Redesigning a minibinder for 8-oxo-dGTP diphosphatase, one step at a time

The target is 8-oxo-dGTP diphosphatase from Bacilli, and its sequence may be one domain of the protein: MRYEITELTNMVLVIDKKNNKVLVEDRKNQNWPGYTFPGGHIEEDESFTVAAQREVFEETGLHVHNLTLNGIKQFSMTINVRFMCLLYSTTEFSGSLKSSAEGKVFWMNLDDLLANNRLADGLADVVKIMTSPELSEVQYSGKNPKFY

The starting binder is a minibinder of 69 residues: DDDRDKRNRAILSLIALRMALRGDKSPDTIREAIDAAAKALPAARGSVSPEEIENFRRLRDEFDRRFGR

Modelled complex:
């Protein structure tokens, strides 16, 4: 039997089409600090879709629907541990924005986000996948991304 | 500032088009997304990259292949 220890996570780009903004979280976590999209860990036996919806609700107060799976961010951590982040997006949401203990949440112009000095590492690569018709994966070797 | 808004609108329109093609959206919904991108990308010409323009062309061509017959 062959398997690999995996840290399963998600990230959700929520787009407000009416106002041309994206949902941003300013994460306080030392391991993943800065401006990023809402997301987090997938629980045991949890549907990947349900996990993404749950994380957005817990962190932002929004209910999201009709998620698109755009691809995967992944890399091998030390000692046979694989980090995997499922990259979702949606334009369908409801509810009222509410920050959580994990960080402040707010709507932001995407171009302003990508130019921001607090941009979380790797988020620009995620957006690149979401604009590229033939990409579905970024793999890191150290800080070096490879796109597929 | 006006150029920044044009670039933002262009990039978001491209993402939305990609999403529409990858989902279970109707041809009419996908056409709306194509039309939005076709308007936004030329308006942001000085601010978007040639790669972003080419990505739009490839997505439009994909739509034409799926629904153009």
């Amino acid at each position: 039997m062959r398997y690999e220890i995996t840290e399963l996570t998600n990230m959700v780009l929520v787009i407000d089409k009416k106002n041309n903004k994206v949902l941003v979280e300013d994460r306080k976590n030392q391991n993943w600090p800065g401006y990023t999209f809402p997301g987090g860990h997938i629980e045991e036996d949890e549907s990947f879709t349900v996990a993404a919806q749950r994380e957005v609700f817990e962190e932002t107060g929004l209910h999201v629907h009709n998620l698109t799976l755009n691809g995967i961010k992944q890399f091998s951590m030390t000692i046979n541990v694989r980090f995997m982040c499922l990259l979702y997006s949606t334009t369908e949401f409801s509810g009222s924005l509410k920050s959580s203990a994990e960080g402040k949440v707010f709507w932001m112009n995407l171009d302003d986000l990508l130019a921001n000095n607090r941009l979380a590492d790797g988020l620009a690569d995620v957006v690149k996948i979401m604009t590229s018709p033939e990409l579905s994966e970024v793999q890191y070797s150290g800080k070096n991304p490879k796109f597929y | 500032d006006d150029d920044r808004d044009k670039r933002n609108r262009a990039i978001l329109s491209l993402i939305a088009l990609r999403m529409a093609l990858r989902g279970d959206k109707s041809p009419d919904t996908i056409r709306e997304a194509i039309d939005a991108a076709a308007k936004a990308l030329p308006a942001a010409r000085g601010s978007v990259s040639p790669e972003e323009i080419e990505n739009f062309r490839r997505l439009r061509d994909e739509f034409d292949r799926r629904f153009g017959r």

The structures here, and the direction of every change in binding, come from computation; no measurement has confirmed them.

What happens if two residues on the binder's helix 1 become smaller or more polar at once, with Arg4Ser/Met19Gln? Arg4 packs on the target's Asp111 and Asp112 and forms a salt bridge with Asp112, while Met19 packs on the target's Ser89, Thr90 and Thr91. Predicted binding is greatly reduced, and the starting design remains the running best. The model finds no placement it can trust, so there are no new contacts to read. Losing a positive charge that faces two acids may contribute, but the pair cannot be separated here.

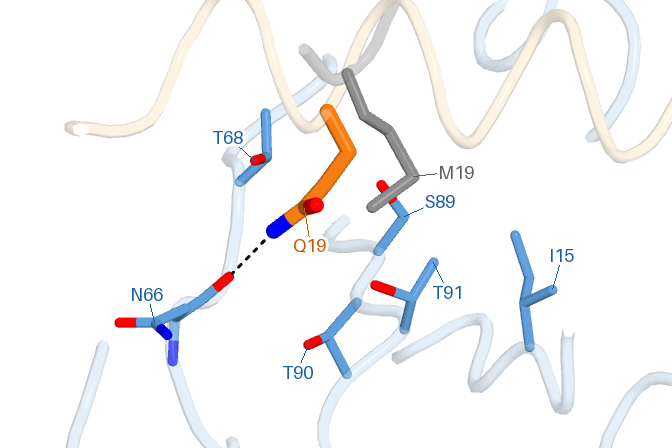
Met19Gln, with the old side chain in gray, the new one in orange and the target's residues, including Ser89, Thr90 and Thr91, in blue. These views use one predicted model apiece and draw its polar contacts as dashes; the text counts only contacts that most of the models share.

Does a negative charge suit the middle of the same helix? The next step is Asn8Glu/Ile11Thr. Asn8 packs on the target's Asn109, and its side chain hydrogen-bonds to the backbone of Asn20 and Leu110; Ile11 only grazes Leu110 and Thr131. This pair ranks far worse in the prediction and is not kept. Again no reliable pose emerges. One plausible factor is that Glu8 brings a negative charge close to the target's Asp111.

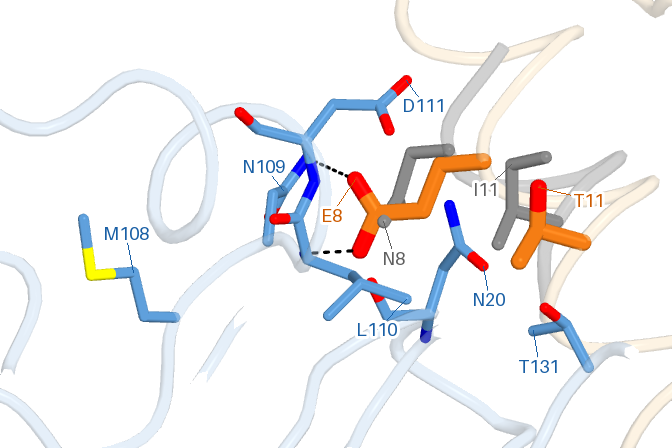
Asn8Glu and Ile11Thr, near the target's Asn20, Asn109, Leu110 and Asp111.

Can a larger, aromatic side chain do more on helix 3? Leu59 packs on Pro133, in a target loop, and the substitution is Leu59Phe. It is predicted to diminish binding, so Leu59 stays. Phe59 still packs on Pro133, but changes appear on helix 1: Ile11 and Arg18 gain contacts, while Leu12 loses the target's Ile15 and Leu110, and the binder's Ile15 loses the target's Ile15. Those lost nonpolar contacts may outweigh the gains.

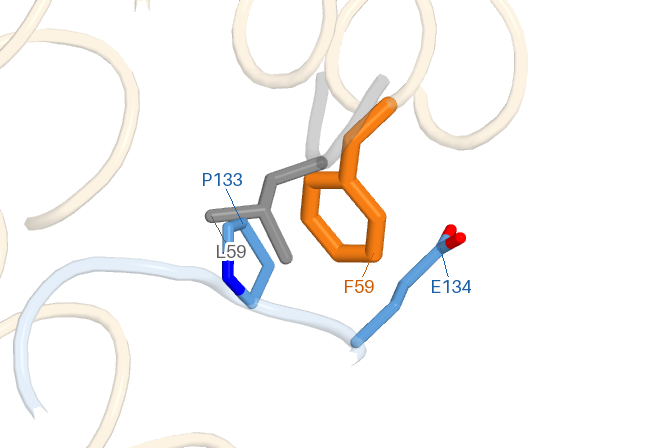
Leu59Phe, with the old binder laid onto the new pose, beside the target's Pro133 and Glu134.

What if helix 1 becomes more nonpolar through Asp5Val/Ile11Leu? Asp5 lightly touches the target's Asn109, and Ile11 lightly touches Leu110 and Thr131. The double substitution ranks worse in the prediction, and the running best does not change. Leu11 now packs on Leu110, yet Val5 has no steady contact with the target. Giving up a polar side chain near Asn109 may cost more than the extra nonpolar contact returns, though the two effects are not isolated.

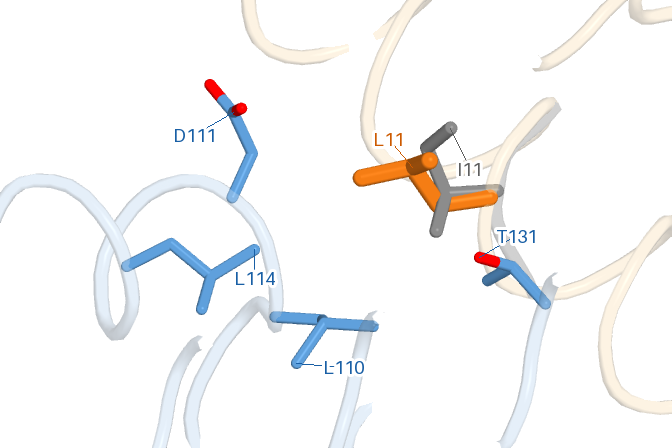
Ile11Leu, near the target's Leu110, Asp111, Leu114 and Thr131.

Would a small, uncharged, polar residue serve at position 8? Here Asn8Thr is the only substitution, replacing a side chain that packs on Asn109 and bonds to the backbone of Asn20 and Leu110. Predicted binding is greatly improved, and Thr8 joins the running best. Its side chain hydrogen-bonds to Asn109 and to the backbone of Leu110 and Asp111, and it packs on Asn20 and Leu110. Threonine probably fits because it offers both a hydroxyl and a methyl group.

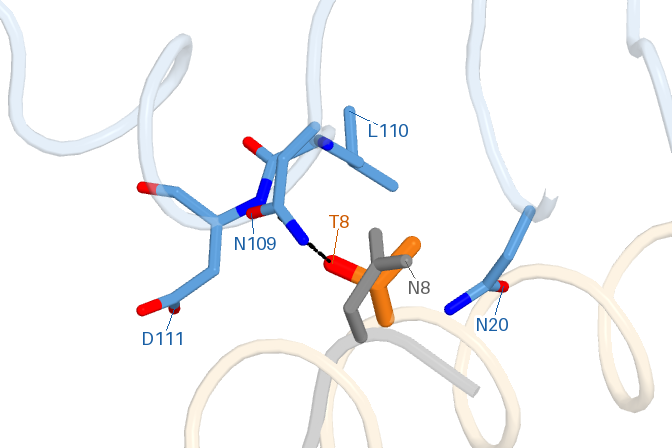
Asn8Thr, beside the target's Asn20, Asn109, Leu110 and Asp111.

How does the design respond to three substitutions across two helices, Asp5Gln/Glu51Arg/Asn55Leu? Asp5 now bonds to Asn20 through its backbone and to Asn109 through its side chain. Glu51 sits near Lys128, and Asn55 packs on Pro133 while its side chain bonds to the backbone of Thr131. The trio ranks far worse in the prediction and is set aside. No dependable pose is available. Arg51 would place like charge near Lys128, and Leu55 cannot make the side-chain hydrogen bond, so either could matter.

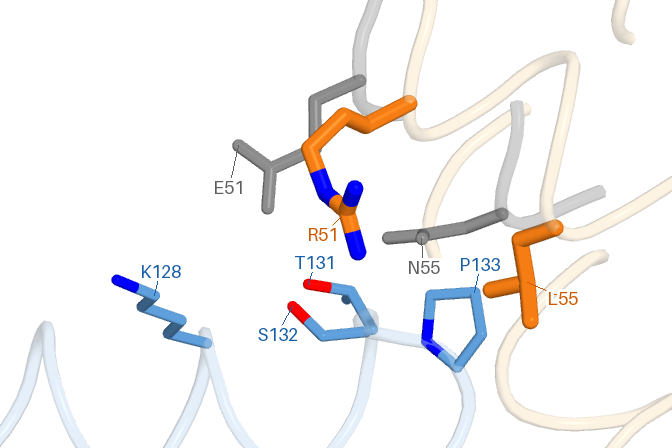
Asn55Leu and Glu51Arg, near the target's Lys128, Thr131, Ser132 and Pro133.

Can helix 1 swap a charged residue for a nonpolar one, and a nonpolar residue for a charged one? In Arg7Leu/Leu14Glu, Arg7 starts out packed on Asp111 and salt-bridged to it, and Leu14 packs on Thr131. Predicted binding drops sharply, so both original residues remain. With no confident placement, the contacts cannot apportion the loss. Leu7 does remove the positive charge that pairs with Asp111, which is one likely contributor.

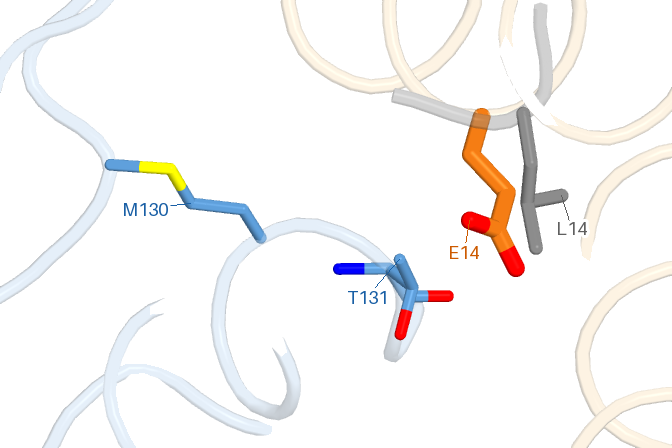
Leu14Glu, laid onto the earlier design's pose, near the target's Met130 and Thr131.

What do the longer polar side chains contribute? This step is Arg9Ala/Arg22Lys/Glu52Ser. Arg9 packs on Asn20 and also bonds to it through its backbone; the side chain of Arg22 bonds to the backbone of Pro133; Glu52 has no steady contact. The combination is predicted to diminish binding greatly, and none of it is carried forward. Ala9 scarcely reaches Asn20, Lys22 packs on Thr68 instead of bonding at Pro133, and Ser52 remains without contact. Thr8 also loses its bond to the backbone of Leu110. The lost polar contacts may explain the result, but no single substitution can be blamed.

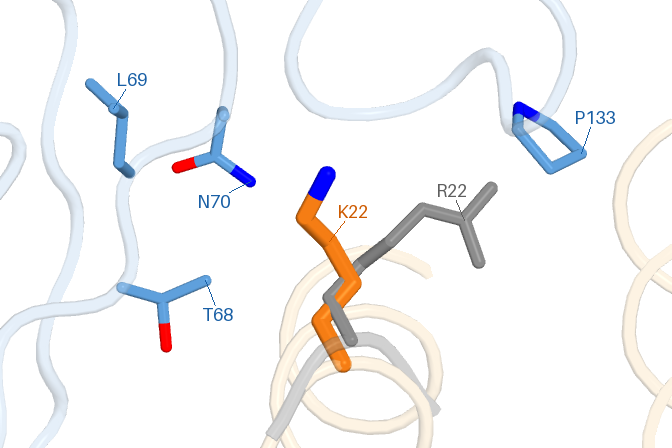
Arg22Lys, near the target's Thr68, Leu69, Asn70 and Pro133.

Is there room for a slightly longer acid at position 5 and a larger nonpolar residue at position 16? Asp5 bonds to Asn20 and Asn109 as before, while Ala16, also on helix 1, has no steady contact. Asp5Glu/Ala16Ile is predicted to boost binding, and both residues enter the running best. Glu5 keeps the backbone bond to Asn20 and directs its side-chain bond there too, while Ile16 packs on the target's Ile15, Lys17 and Thr91. The added nonpolar contact at position 16 is a likely benefit, though the pair's effects are not separated.

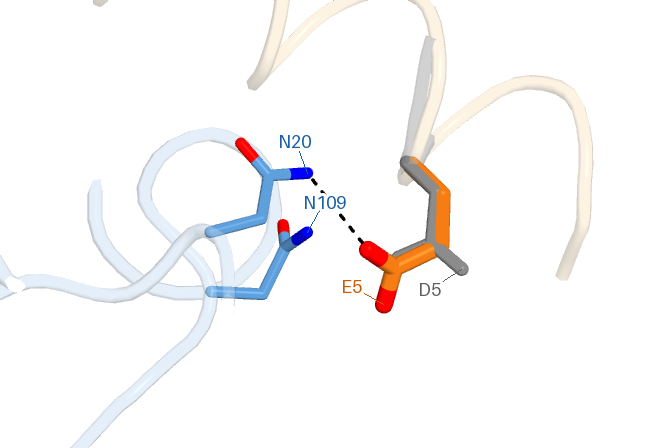
Asp5Glu, beside the target's Asn20 and Asn109.

Can charge be rearranged on helix 1 while an aromatic residue is added to helix 3? The substitutions are Arg9Asp/Arg18Lys/Glu52Tyr. Arg9 bonds to the backbone of Lys17 and packs on Asn20; Arg18 bonds to Asn70 and to several backbone positions from Ile129 to Leu135; Glu52 touches nothing steadily. The trio ranks better in the prediction, and all three substitutions are kept. Asp9 forms a salt bridge with Lys17, Lys18 keeps bonds to the backbone of Ile129, Ser132 and Leu135, and Tyr52 packs on Thr131. Opposite charges at Asp9 and Lys17 offer one reason, but credit stays with the group.

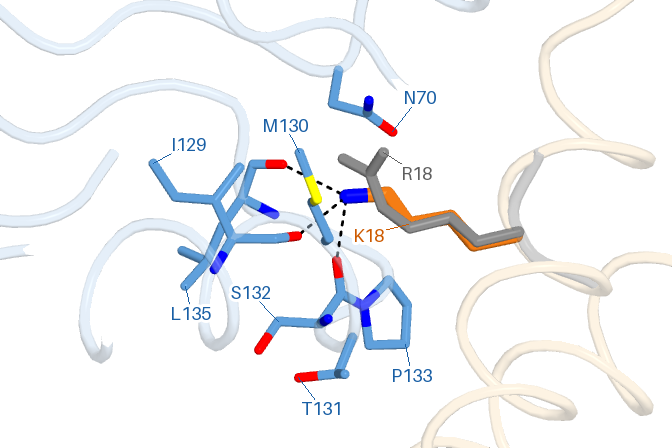
Arg18Lys, near the target's Asn70, Ile129, Ser132 and Leu135.

Would a more polar ring suit position 19? Met19 packs on Thr68, Ser89 and Thr90 in the target's strands, and the substitution is Met19His. Predicted binding is essentially unchanged, so Met19 stays. His19 gains hydrogen bonds to Thr68 and Ser89, but elsewhere Asp9 loses its salt bridge with Lys17. These changes may offset one another.

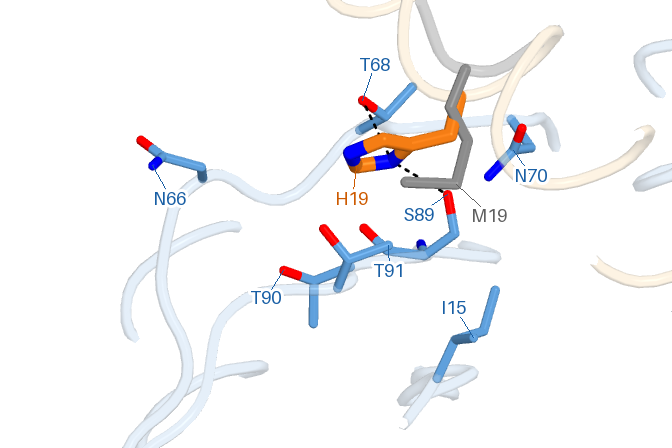
Met19His, near the target's Thr68, Ser89 and Thr90.

How much does the exact shape of the nonpolar residues matter? In Ile11Val/Ile15Leu/Asn55Gln, Ile11 packs on Leu110, Ile15 packs on Leu13, Met130 and Thr131, and Asn55 packs on Pro133 while bonding to the backbone of Thr131. Predicted binding is reduced by a wide margin, and the trio is dropped. Val11 touches Leu110 and Thr131, and Leu15 touches the target's Ile15 and Met130. Gln55 keeps Pro133 but loses the bond at Thr131, a possible part of the cost.

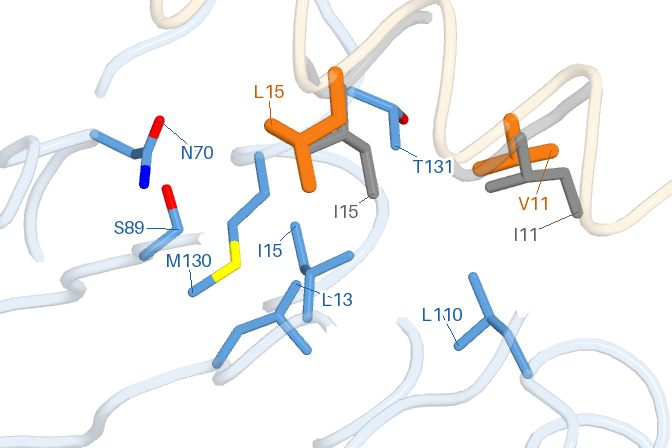
Ile15Leu and Ile11Val, near the target's Leu13, Ile15, Leu110, Met130 and Thr131.

Does position 4 need its positive charge? Arg4 still packs on Asp111 and Asp112, with a salt bridge to Asp112; Arg45, in a binder loop, has no steady contact. Arg4Ser/Arg45Lys ranks about level with the running best, which keeps both arginines. Ser4 hydrogen-bonds to Asn109, Asp111 and Asp112, while Lys45 remains without contact. The new polar contacts may make up for the lost charge pairing.

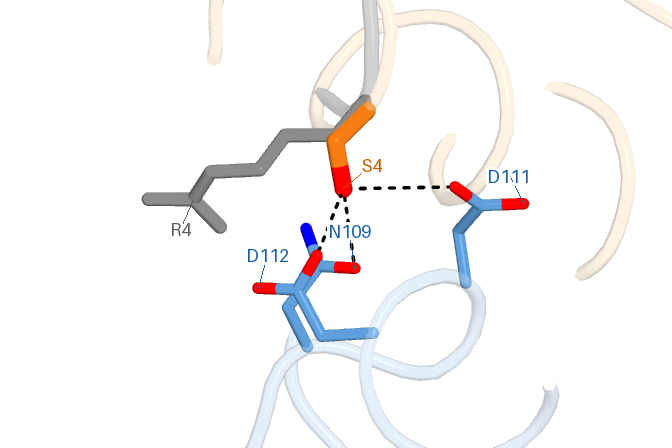
Arg4Ser, beside the target's Asn109, Asp111 and Asp112.

What does phenylalanine do at position 59 in this later design? Leu59 packs on Pro133, and Asp35, on helix 2, has no steady target contact. With Asp35Asn/Leu59Phe, predicted binding is about the same, and neither substitution is adopted. Phe59 packs on Thr131, Ser132 and Pro133, while Asn35 still touches nothing steadily. The wider contact brings no clear predicted gain, and the contacts do not say why.

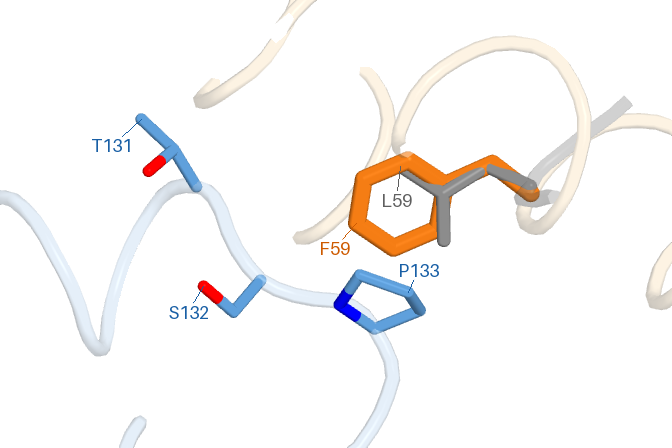
Leu59Phe, near the target's Thr131, Ser132 and Pro133.

Can position 5 carry the opposite charge? Glu5 bonds to Asn20 through both its backbone and its side chain, and Leu14 packs on Thr131. The step Glu5Arg/Leu14Met ranks far worse in the prediction, leaving the running best as it is. Arg5 keeps only the backbone bond, Met14 hardly meets Thr131, and Thr8 loses its bond to the backbone of Leu110. Losing polar contacts around Asn20 and Leu110 is a plausible cause, with the shares unresolved.

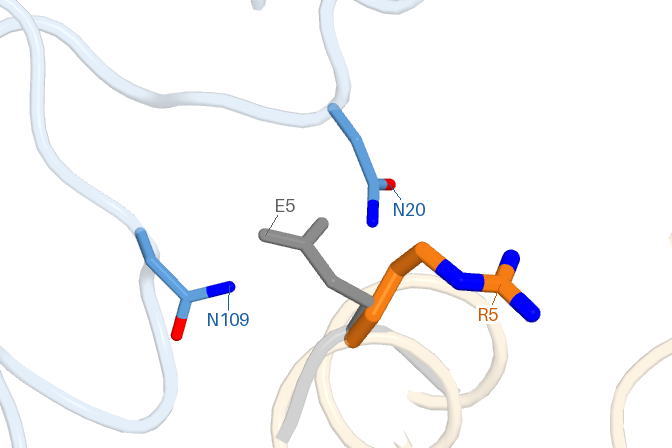
Glu5Arg, beside the target's Asn20 and Asn109.

Does lengthening an acid away from the interface matter? Asp28, on helix 2, has no steady contact with the target, and the substitution is Asp28Glu. Predicted binding is unchanged, and Asp28 is retained. Glu28 has no steady contact either, and its charge is the same, so a neutral result is unsurprising.

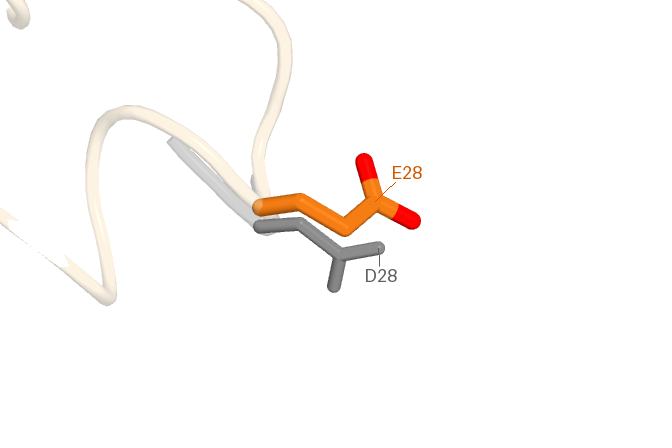
Asp28Glu, with no target residue close enough to be drawn.

What if position 5 turns nonpolar while position 59 gains a ring with a hydroxyl? Glu5Leu/Leu59Tyr replaces the side chain bonded to Asn20 and the leucine packed on Pro133. Predicted binding is reduced, and neither residue is kept. Tyr59 packs on Thr131 and Pro133 and bonds to the backbone of Thr131, but Leu5 retains only its backbone bond to Asn20, and Thr8 again loses Leu110. The polar losses on helix 1 may outweigh the gain on helix 3.

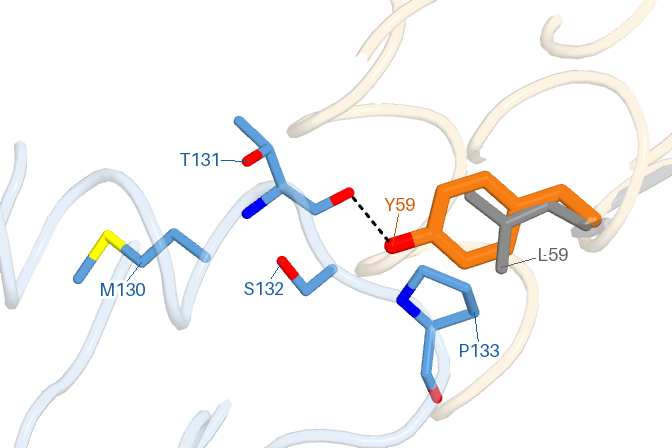
Leu59Tyr, near the target's Met130, Thr131, Ser132 and Pro133.

The overall best is therefore the design carrying Asp5Glu/Asn8Thr/Arg9Asp/Ala16Ile/Arg18Lys/Glu52Tyr, which ranks far better than the start in the prediction: DDDREKRTDAILSLIILKMALRGDKSPDTIREAIDAAAKALPAARGSVSPEYIENFRRLRDEFDRRFGR

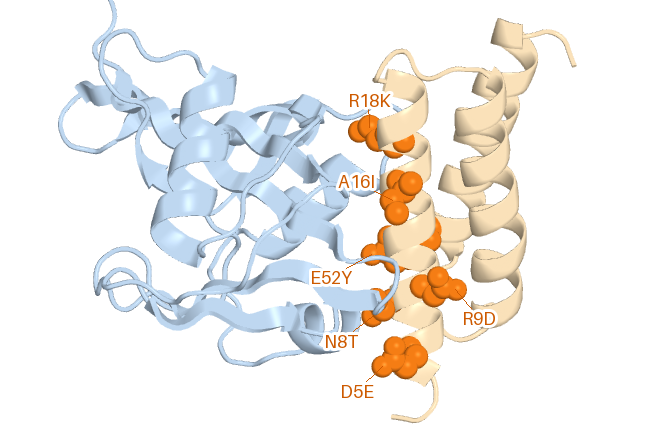
The whole final complex, with the target in pale blue, the binder in pale orange and the side chains that differ from the start as orange spheres.

For this target, the predictions favor a helix 1 that carries most of the interface, with helix 3 supporting it around Thr131 and Pro133. The clearest lesson is at position 8, where a small, uncharged threonine is strongly preferred to asparagine; glutamate fares badly, though only alongside another substitution. At position 5, an acid that bonds to Asn20 or Asn109 looks preferable to valine, leucine, glutamine or arginine, but every test there includes other changes.

Nonpolar side chains suit positions 11, 12, 14, 15 and 16, where they meet residues such as Leu110, Ile15 and Met130. Ile16 and Asp9 belong to improved combinations, so their individual value is likely rather than shown. Arg7 faces Asp111, and keeping its positive charge is a sensible default. Position 4 is more tolerant, since serine can replace arginine there with little predicted change. Position 19 accepts methionine or histidine; glutamine is doubtful, having been tried only with another substitution.

On helix 3, Asn55 is worth keeping for its bond to the backbone of Thr131, and Leu59 is adequate, since larger rings bring no predicted gain. What to avoid is stripping polar contacts near Asn20 and Leu110, or placing negative charge close to Asp111. Changes at positions 28, 35 and 45, which lack steady target contacts, offer little sign of benefit.